# Substitutions in a minibinder against KdsC

The target was the bacterial 3-deoxy-D-manno-octulosonate 8-phosphate phosphatase KdsC.

Target sequence: MATVVTNFSARLLLRAQGIRVVFFDVDGVLTDGSLYFTDQGEAIKRFNTLDGHGLKLLQRVGIVPAVITGRDSKPLRLRLAALGIEHVHYGTEDKRPAAEQTLKALGLTWNQAAGMGDDWPDLSVMQRCALACAPCNAHAEVKTIAHYITGARGGEGAVREFCDVLLTASGRYEALLQEHR

Starting binder sequence: SLYRELRSEFGSLEDFLDFAESKVEFYREAREAGEFSGVLRRMKRLFLEAVEEMARREGSEELAEFLRRVRR

Computed backbone of the complex, before any changes:
């Protein structure tokens, strides 16, 4: 049976090699883009468990997940804390300075960065990254600049799919899979 | 082919050479860490074959020099 490694193009894997940090949006990337409001504000976010495991596996191989989001909510803070994600900028739509701050803190350059986004606020970061990824349900303008468009939708495994690309490119995918057999 | 795919993604030889240097550095780091096997070895081979084809088809001395340096 074919593995994920046999499904990714050499071109994609070459672009993914050397990535050390990934900038993720939340709504429309880690979620399906839906917001669940009560009179107390945003009450619920729906996350995908495959995405969570992918993000933990990235950290195991030394690829830092970083989040930059225009929103701030308790469900989001709890989810990111549970995943061990330490590089987070909440409540900002001007994402480039947040990304540059994270790169400086990590001692990395844009050539070592990937970005995953679904809407116009993500363009400034995605266009500067060595690898830009968009979920298949991203806005059309975002998809035109992406190097990779996931088959999965945001909130339905798109982040996991991109994690699998990065893990494969790192050369660590099969060893990680074997640990779970 | 991988040559054709890579050629379409870079607007200048300078950009491609920067990309190529980053791949060689990545493979060197993986080798020093004892993590250079399997997929990475295959990917390095495929990449260098594509650069070789590019150098030949485009008559690029810069790519030929890159290949001579990388091969030791």
């Amino acid at each position: 049976m074919a593995t994920v490694v046999t499904n990714f193009s050499a071109r994609l894997l070459l672009r993914a090699q050397g990535i050390r940090v990934v900038f993720f949006d939340v709504d429309g990337v880690l979620t399906d883009g839906s917001l669940y409001f009560t009179d107390q504000g945003e009450a619920i976010k729906r996350f995908n468990t495959l995405d969570g495991h992918g993000l933990k596996l990235l950290q195991r191989v030394g690829i830092v997940p970083a989040v930059i989001t225009g929103r701030d909510s308790k469900p989001l803070r709890l989810r990111l804390a549970a995943l061990g994600i330490e590089h987070v900028h909440y409540g900002t739509e001007d994402k480039r300075p947040a990304a540059e701050q994270t790169l400086k803190a990590l001692g990395l350059t844009w050539n070592q960065a990937a970005g995953m986004g679904d809407d116009w606020p993500d363009l400034s970061v995605m266009q500067r990254c060595a690898l830009a990824c968009a979920p298949c349900n991203a806005h059309a303008e975002v998809k035109t600049i992406a190097h990779y468009i996931t088959g999965a939708r945001g909130g339905e495994g798109a982040v996991r799919e991109f994690c699998d690309v990065l893990l494969t490119a790192s050369g660590r995918y099969e060893a990680l899979l074997q640990e779970h057999r | 082919s991988l040559y054709r795919e890579l050629r379409s993604e870079f607007g200048s030889l300078e950009d491609f050479l920067d990309f190529a240097e980053s791949k060689v550095e990545f493979y060197r780091e993986a080798r020093e860490a004892g993590e250079f096997s399997g997929v990475l070895r295959r990917m390095k081979r495929l990449f260098l074959e594509a650069v070789e084809e590019m150098a030949r088809r485009e008559g690029s001395e810069e790519l030929a020099e890159f290949l001579r340096r990388v091969r030791r």

All structures and outcomes here were predicted by computation, and none was measured.

1. The first mutant was V24A, at a position in binder helix 2 that had no stable contact with the target. Predicted binding was unchanged. Alanine made no stable contact either, so shortening this side chain probably took nothing from the interface. The starting design remained the running best.

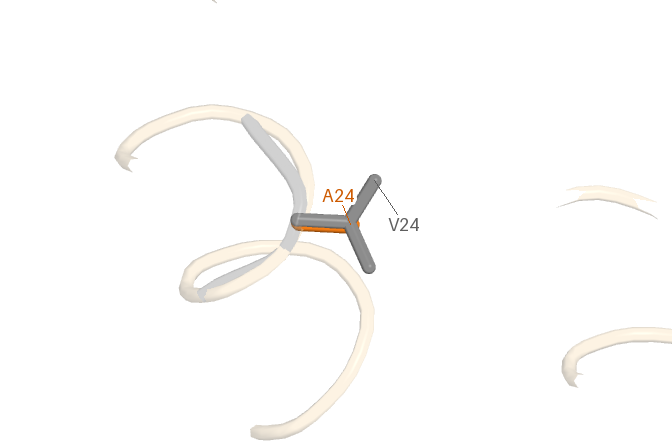
V24A, with the old side chain in gray and the new in orange; target residues, blue in close-ups, are too distant to be drawn here. In every panel, a dashed line is a polar contact in that particular model; the description keeps to bonds found in a majority of the models.

2. V39L lengthened a valine in binder helix 3 that only grazed target T168. The mutant came out ahead in the prediction and became the running best. Leucine packed against T168, suggesting that the extra carbon let a nonpolar side chain span a gap that valine had left open.

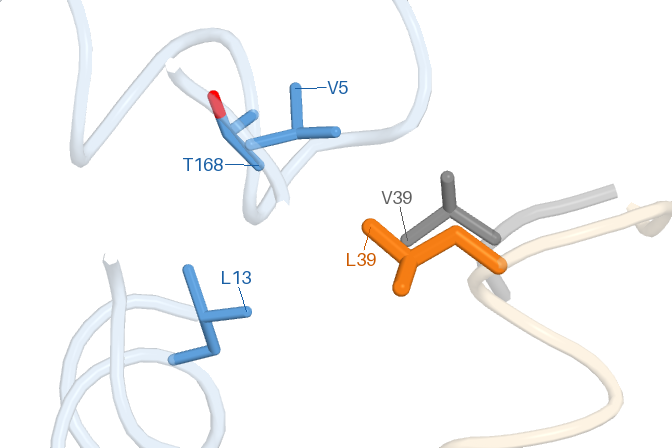
V39L beside target V5, L13 and T168.

3. K23T replaced a lysine in binder helix 2 that hydrogen-bonded to the backbone of target L14 and Q17 and rested against L14. Predicted binding was sharply reduced, and the lysine stayed. Threonine lost the hydrogen bonds and only brushed those two residues. Its hydroxyl can donate a hydrogen bond, but probably sat on too short a side chain to reach.

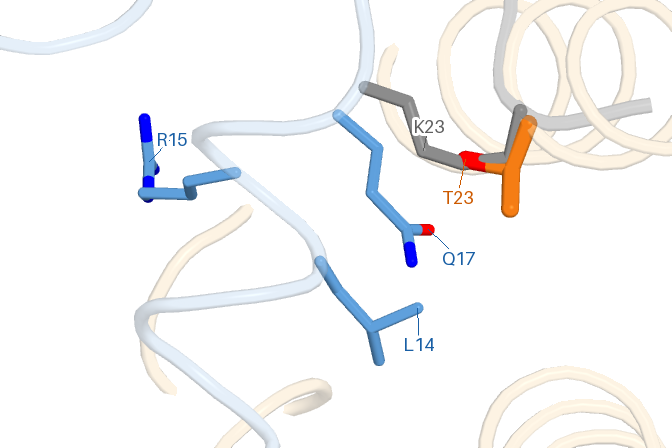
K23T with target L14, R15 and Q17.

4. L39M exchanged the binder leucine lying against target T168 for a flexible methionine. The prediction was level with the running best, so leucine was retained. Methionine leaned on neighboring target A169 instead. Either side chain seemed long enough to reach this stretch of target helix.

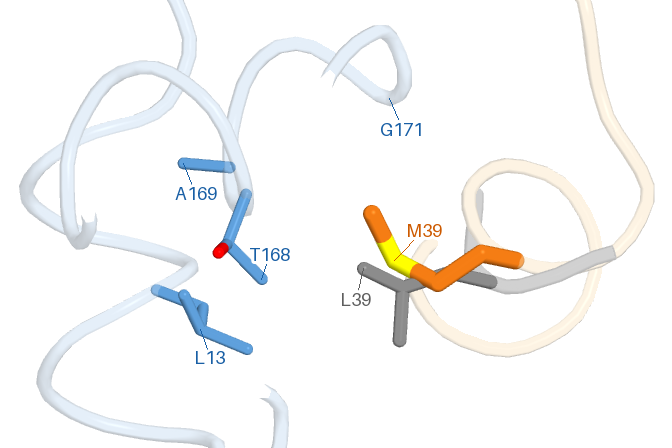
L39M near target L13, T168, A169 and G171.

5. K23R put arginine in place of the binder lysine that bonded to the backbone of target L14 and Q17. The substitution was expected to enhance affinity and was carried forward. Arginine kept those hydrogen bonds, added others to the backbone of target R15 and N111, and packed against L14 and Q17. Its broad guanidinium group can donate to several carbonyl oxygens at once, a likely reason for the gain. Elsewhere, binder F19 and M43 gained contact with target N111 and Q17, respectively, while binder L2 and L40 lost target L14 and G171.

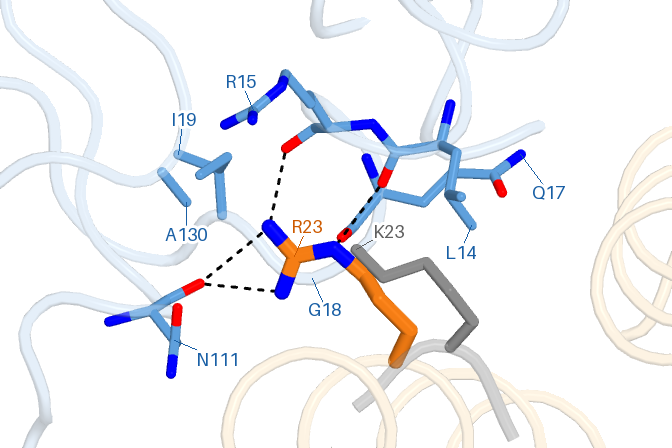
K23R among target residues including L14, R15, Q17 and N111.

6. R4E/Y27F reversed the charge of binder R4, which had no lasting target contact, and removed the hydroxyl of binder Y27, which hydrogen-bonded to and packed against target Q17. Predicted binding was unchanged, and the pair was not kept. E4 stayed off the interface, F27 lay against target L14 and Q17, and binder L40 regained target G171. The added packing may have offset the lost hydrogen bond.

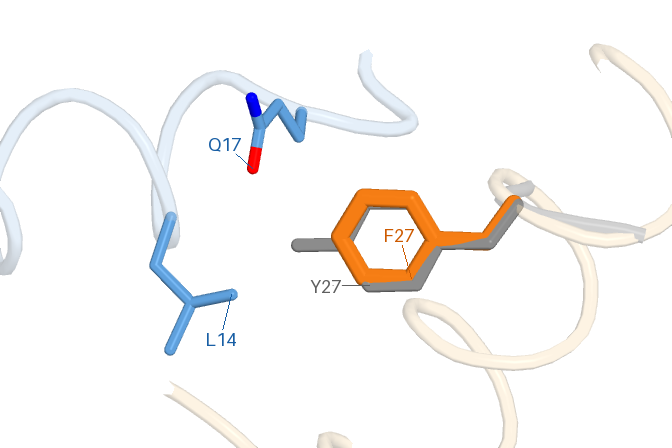
Y27F from the R4E/Y27F mutant, with target L14 and Q17.

7. Y27F alone altered the same helix 2 tyrosine, the binder's hydrogen-bond partner for target Q17. It was expected neither to help nor to hurt, and the running best stood. Phenylalanine again met target L14 and Q17, while binder F26 picked up target S170 and binder L40 picked up target G171. The hydroxyl appeared dispensable as long as the ring remained.

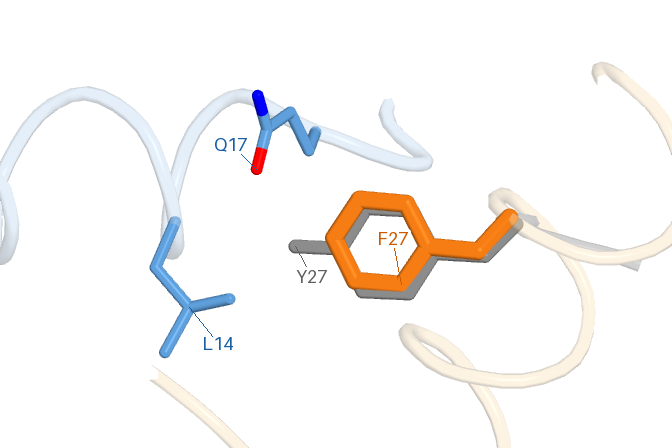
Y27F beside target L14 and Q17.

8. V24A/Y27F combined the change at binder V24, which lay off the interface, with the change at the tyrosine bonded to target Q17. Predicted binding was improved, and both substitutions entered the running best. A24 made no stable contact, F27 packed against target L14 and Q17, binder F26 and L40 gained target S170, and L40 also gained target G171. Neither substitution had helped alone, although V24A had been tried in an earlier background. Alanine favors helices and may have let the binder settle a little differently, but the contacts did not establish why the pair helped.

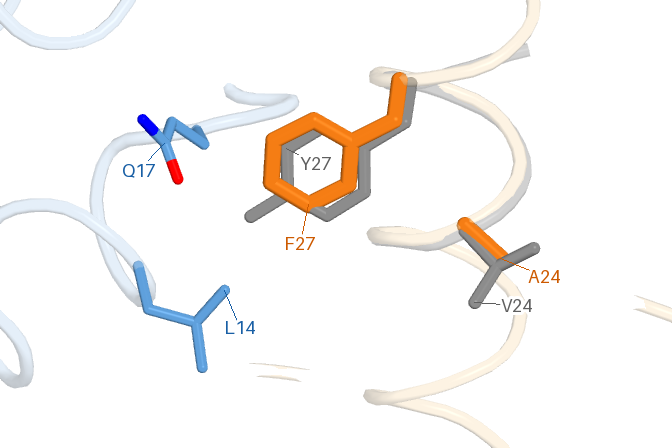
V24A/Y27F with target L14 and Q17.

9. L6S placed a small polar residue in binder helix 1, where leucine had rested on target L14. The mutant came out far behind in the prediction and was dropped. Serine held no stable target contact, and binder L2 lost target A10. The leucine probably supplied part of a hydrophobic cover around L14 and helped seat helix 1.

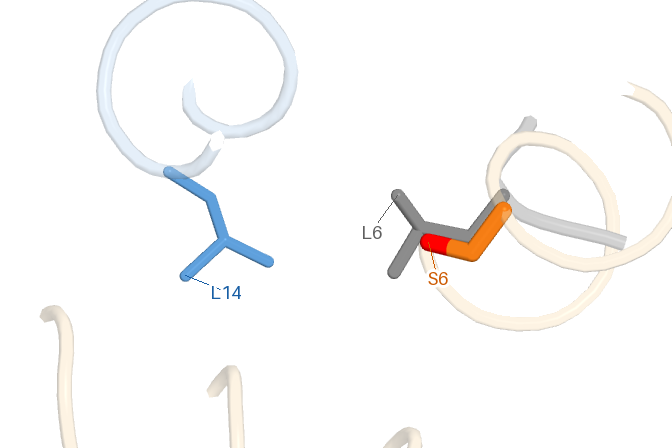
L6S beside target L14.

10. F27M replaced the binder ring that lay against target L14 and Q17. This was expected to reduce affinity, so phenylalanine stayed. Methionine only skimmed both residues. Since tyrosine and phenylalanine had performed alike, a flat, rigid ring seemed to fit this surface better than a flexible chain.

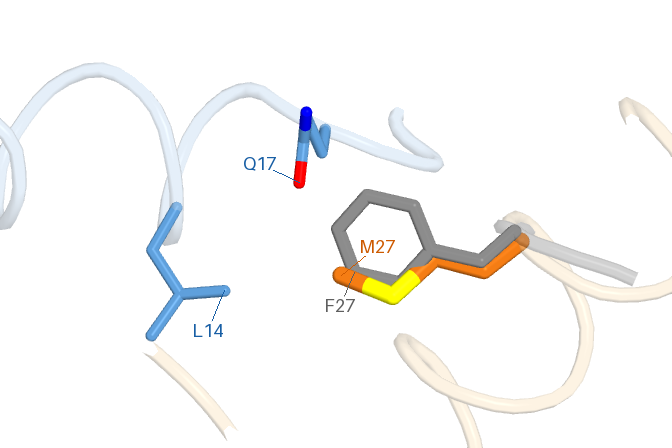
F27M with target L14 and Q17.

11. E5L/L46K changed binder E5, which packed against target R11, and binder L46, which had only marginal contact with target A10. Predicted binding was unchanged, and neither substitution was adopted. L5 still lay against R11 and K46 still grazed A10, though binder E9 lost its packing against R11. The similar contacts may explain why the changes in charge mattered little.

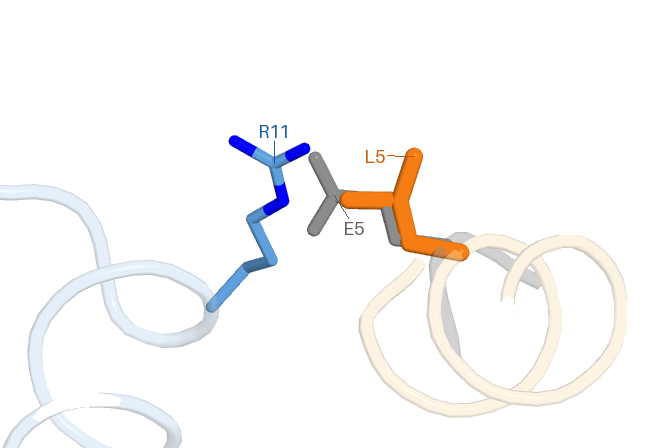
E5L from the E5L/L46K mutant, beside target R11.

12. E9L removed a glutamate in binder helix 1 that packed against target R11 and formed salt bridges with target R11 and R15. The substitution was expected to hurt greatly and was discarded. The mutant could not be placed reliably on the target, so its contacts were unknown. Leucine cannot pair with the positive charge of arginine, making loss of the salt bridges a plausible cause.

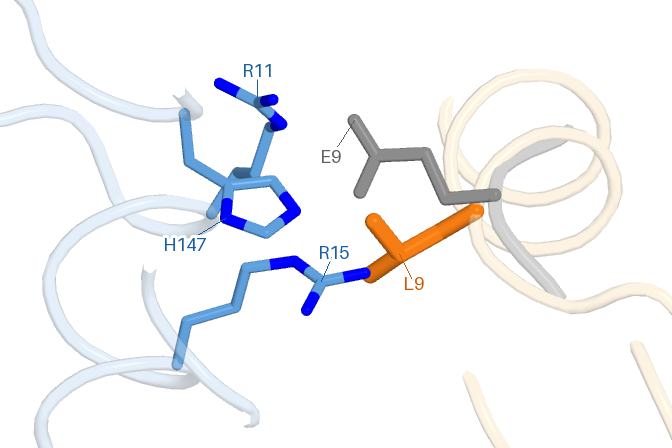
E9L overlaid on the earlier design's pose, with target R11, R15 and H147.

13. R23H replaced the binder arginine that hydrogen-bonded to the backbone of target L14, R15, Q17 and N111. Predicted binding was greatly reduced, and arginine was retained. Histidine still packed against L14 and Q17 but bonded only to the L14 backbone. Binder L6 and F27 lost target L14 and binder F19 lost target N111, although binder L2 gained L14. The shorter imidazole side chain probably could not span the backbone groups that arginine reached.

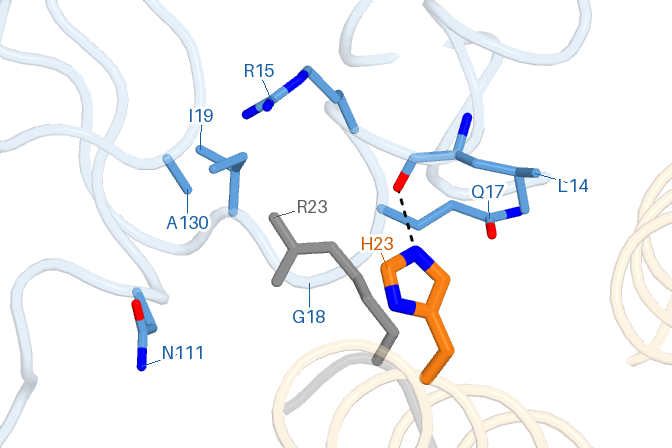
R23H among target residues including L14, R15, Q17 and N111.

14. E5L, this time alone, replaced the binder glutamate resting on target R11. It came out even in the prediction and was not carried forward. Leucine preserved that contact, and binder E9 again lost its packing against R11. Unlike E9, E5 had formed no salt bridge, which may be why its charge was expendable.

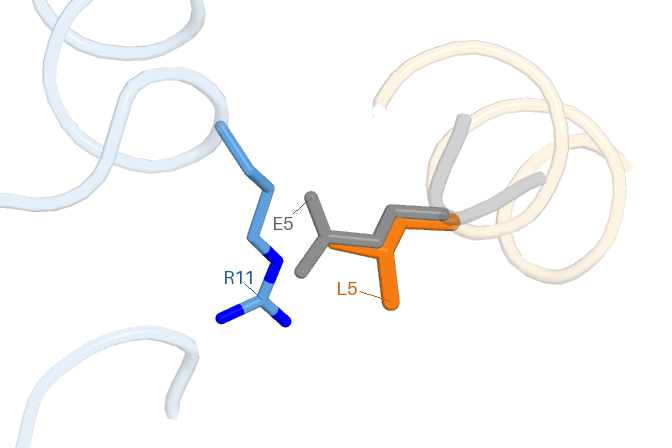
E5L beside target R11.

15. F19L/L40V shrank binder F19, which contacted target L14, R15 and N111, and binder L40, which sat against target S170 and G171. The mutant came out behind in the prediction and was set aside. L19 retained only N111, while V40 made just glancing contact with target Q17, A169, S170 and G171. Both smaller side chains seemed to fill their sites less well, and the loss could not be assigned to either alone.

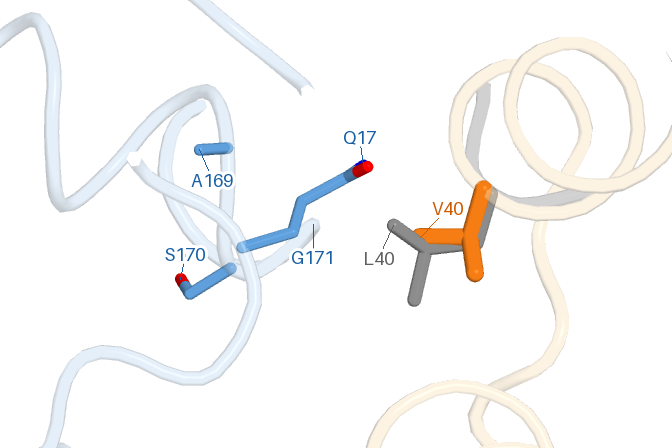
L40V from the F19L/L40V mutant, with target Q17, A169, S170 and G171.

16. F19A/R23K altered the binder ring lying on target L14, R15 and N111, together with the arginine bonded to the backbone of those residues and Q17. The pair was expected to reduce affinity substantially, leaving the running best in place. A19 scarcely reached N111, and K23 bonded only to the L14 and Q17 backbone. Binder L2 shifted from target A10 to L14, while binder L6 and E9 lost packing against target L14 and R11, respectively. Lysine had already trailed arginine and probably contributed, but the share due to F19A was not isolated.

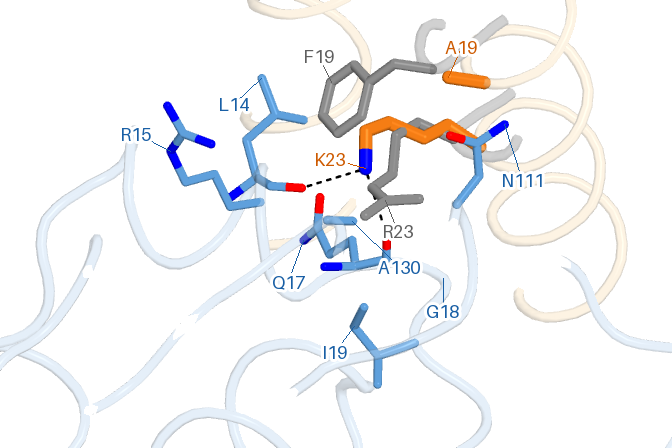
F19A/R23K with target residues including L14, R15, Q17 and N111.

17. E35Y replaced a binder loop glutamate that packed against target R172 and formed a salt bridge with it. Predicted binding was unchanged, and glutamate stayed. Tyrosine kept the packing without the salt bridge. An aromatic ring against arginine may have compensated, or this charge pair may have contributed little.

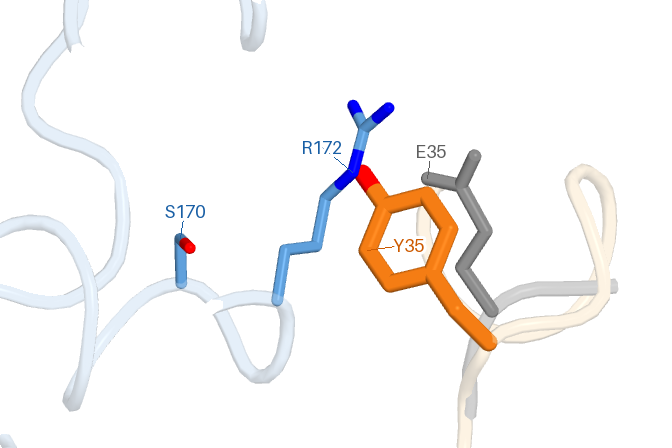
E35Y near target S170 and R172.

18. F26H introduced a smaller, more polar ring in binder helix 2, where phenylalanine had covered target Q17, G18 and S170. The substitution was expected to hurt and was not kept. Histidine still packed against Q17 and G18 and added a hydrogen bond to Q17, but no longer packed against S170. Binder M43 lost target Q17, while binder F19 gained target A130. The new hydrogen bond apparently did not make up for the lost packing.

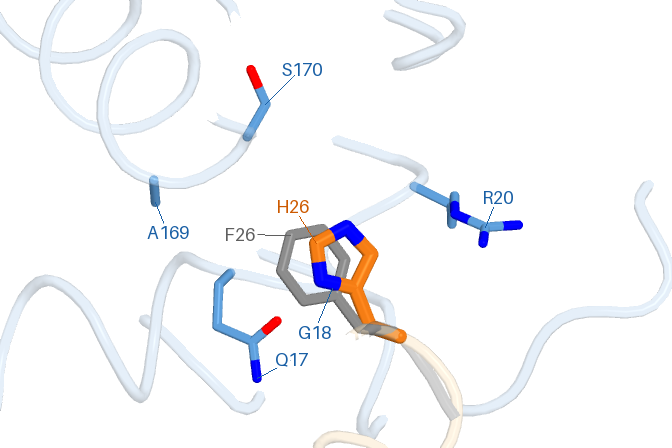
F26H with target Q17, G18, R20, A169 and S170.

The overall best was mutant 8, which carried K23R/V24A/Y27F/V39L relative to the start. It came out far ahead of the starting design in the prediction, and its interface was modelled with confidence.

Final binder sequence: SLYRELRSEFGSLEDFLDFAESRAEFFREAREAGEFSGLLRRMKRLFLEAVEEMARREGSEELAEFLRRVRR

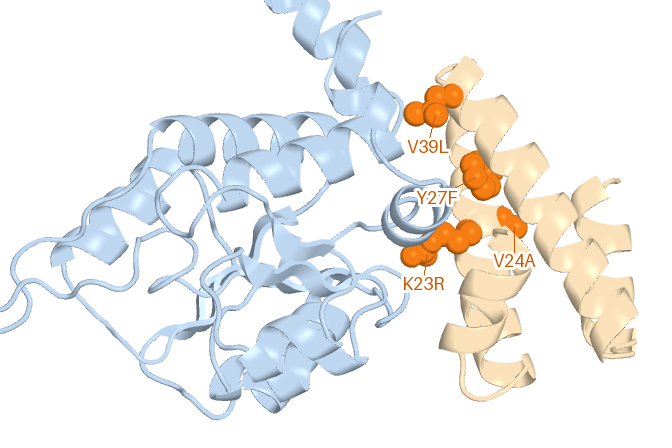
The final complex, with the target in pale blue, the binder in pale orange and side chains that differ from the start as orange spheres.

Against this target, the predictions favored a binder that surrounded target L14 with hydrophobic side chains and hydrogen-bonded to the nearby backbone. In the binder, that meant arginine at 23 for the backbone bonds, leucine at 6 against L14, and glutamate at 9 to pair with target R11 and R15. They also favored phenylalanine at binder position 26 and an aromatic ring at 27 around target Q17, with F27 helping only alongside A24. At binder position 39, leucine or methionine reached the target helix bearing T168 and A169. Binder M43 and F47 also contacted target L14 but were never varied.

The changes to avoid, according to the predictions, were threonine or histidine at binder position 23, serine at 6 and leucine at 9. Histidine at 26, methionine at 27 and the smaller side chains of F19L/L40V were also disfavored, though less severely. Binder positions 5 and 35 tolerated uncharged replacements that still packed against their target arginines.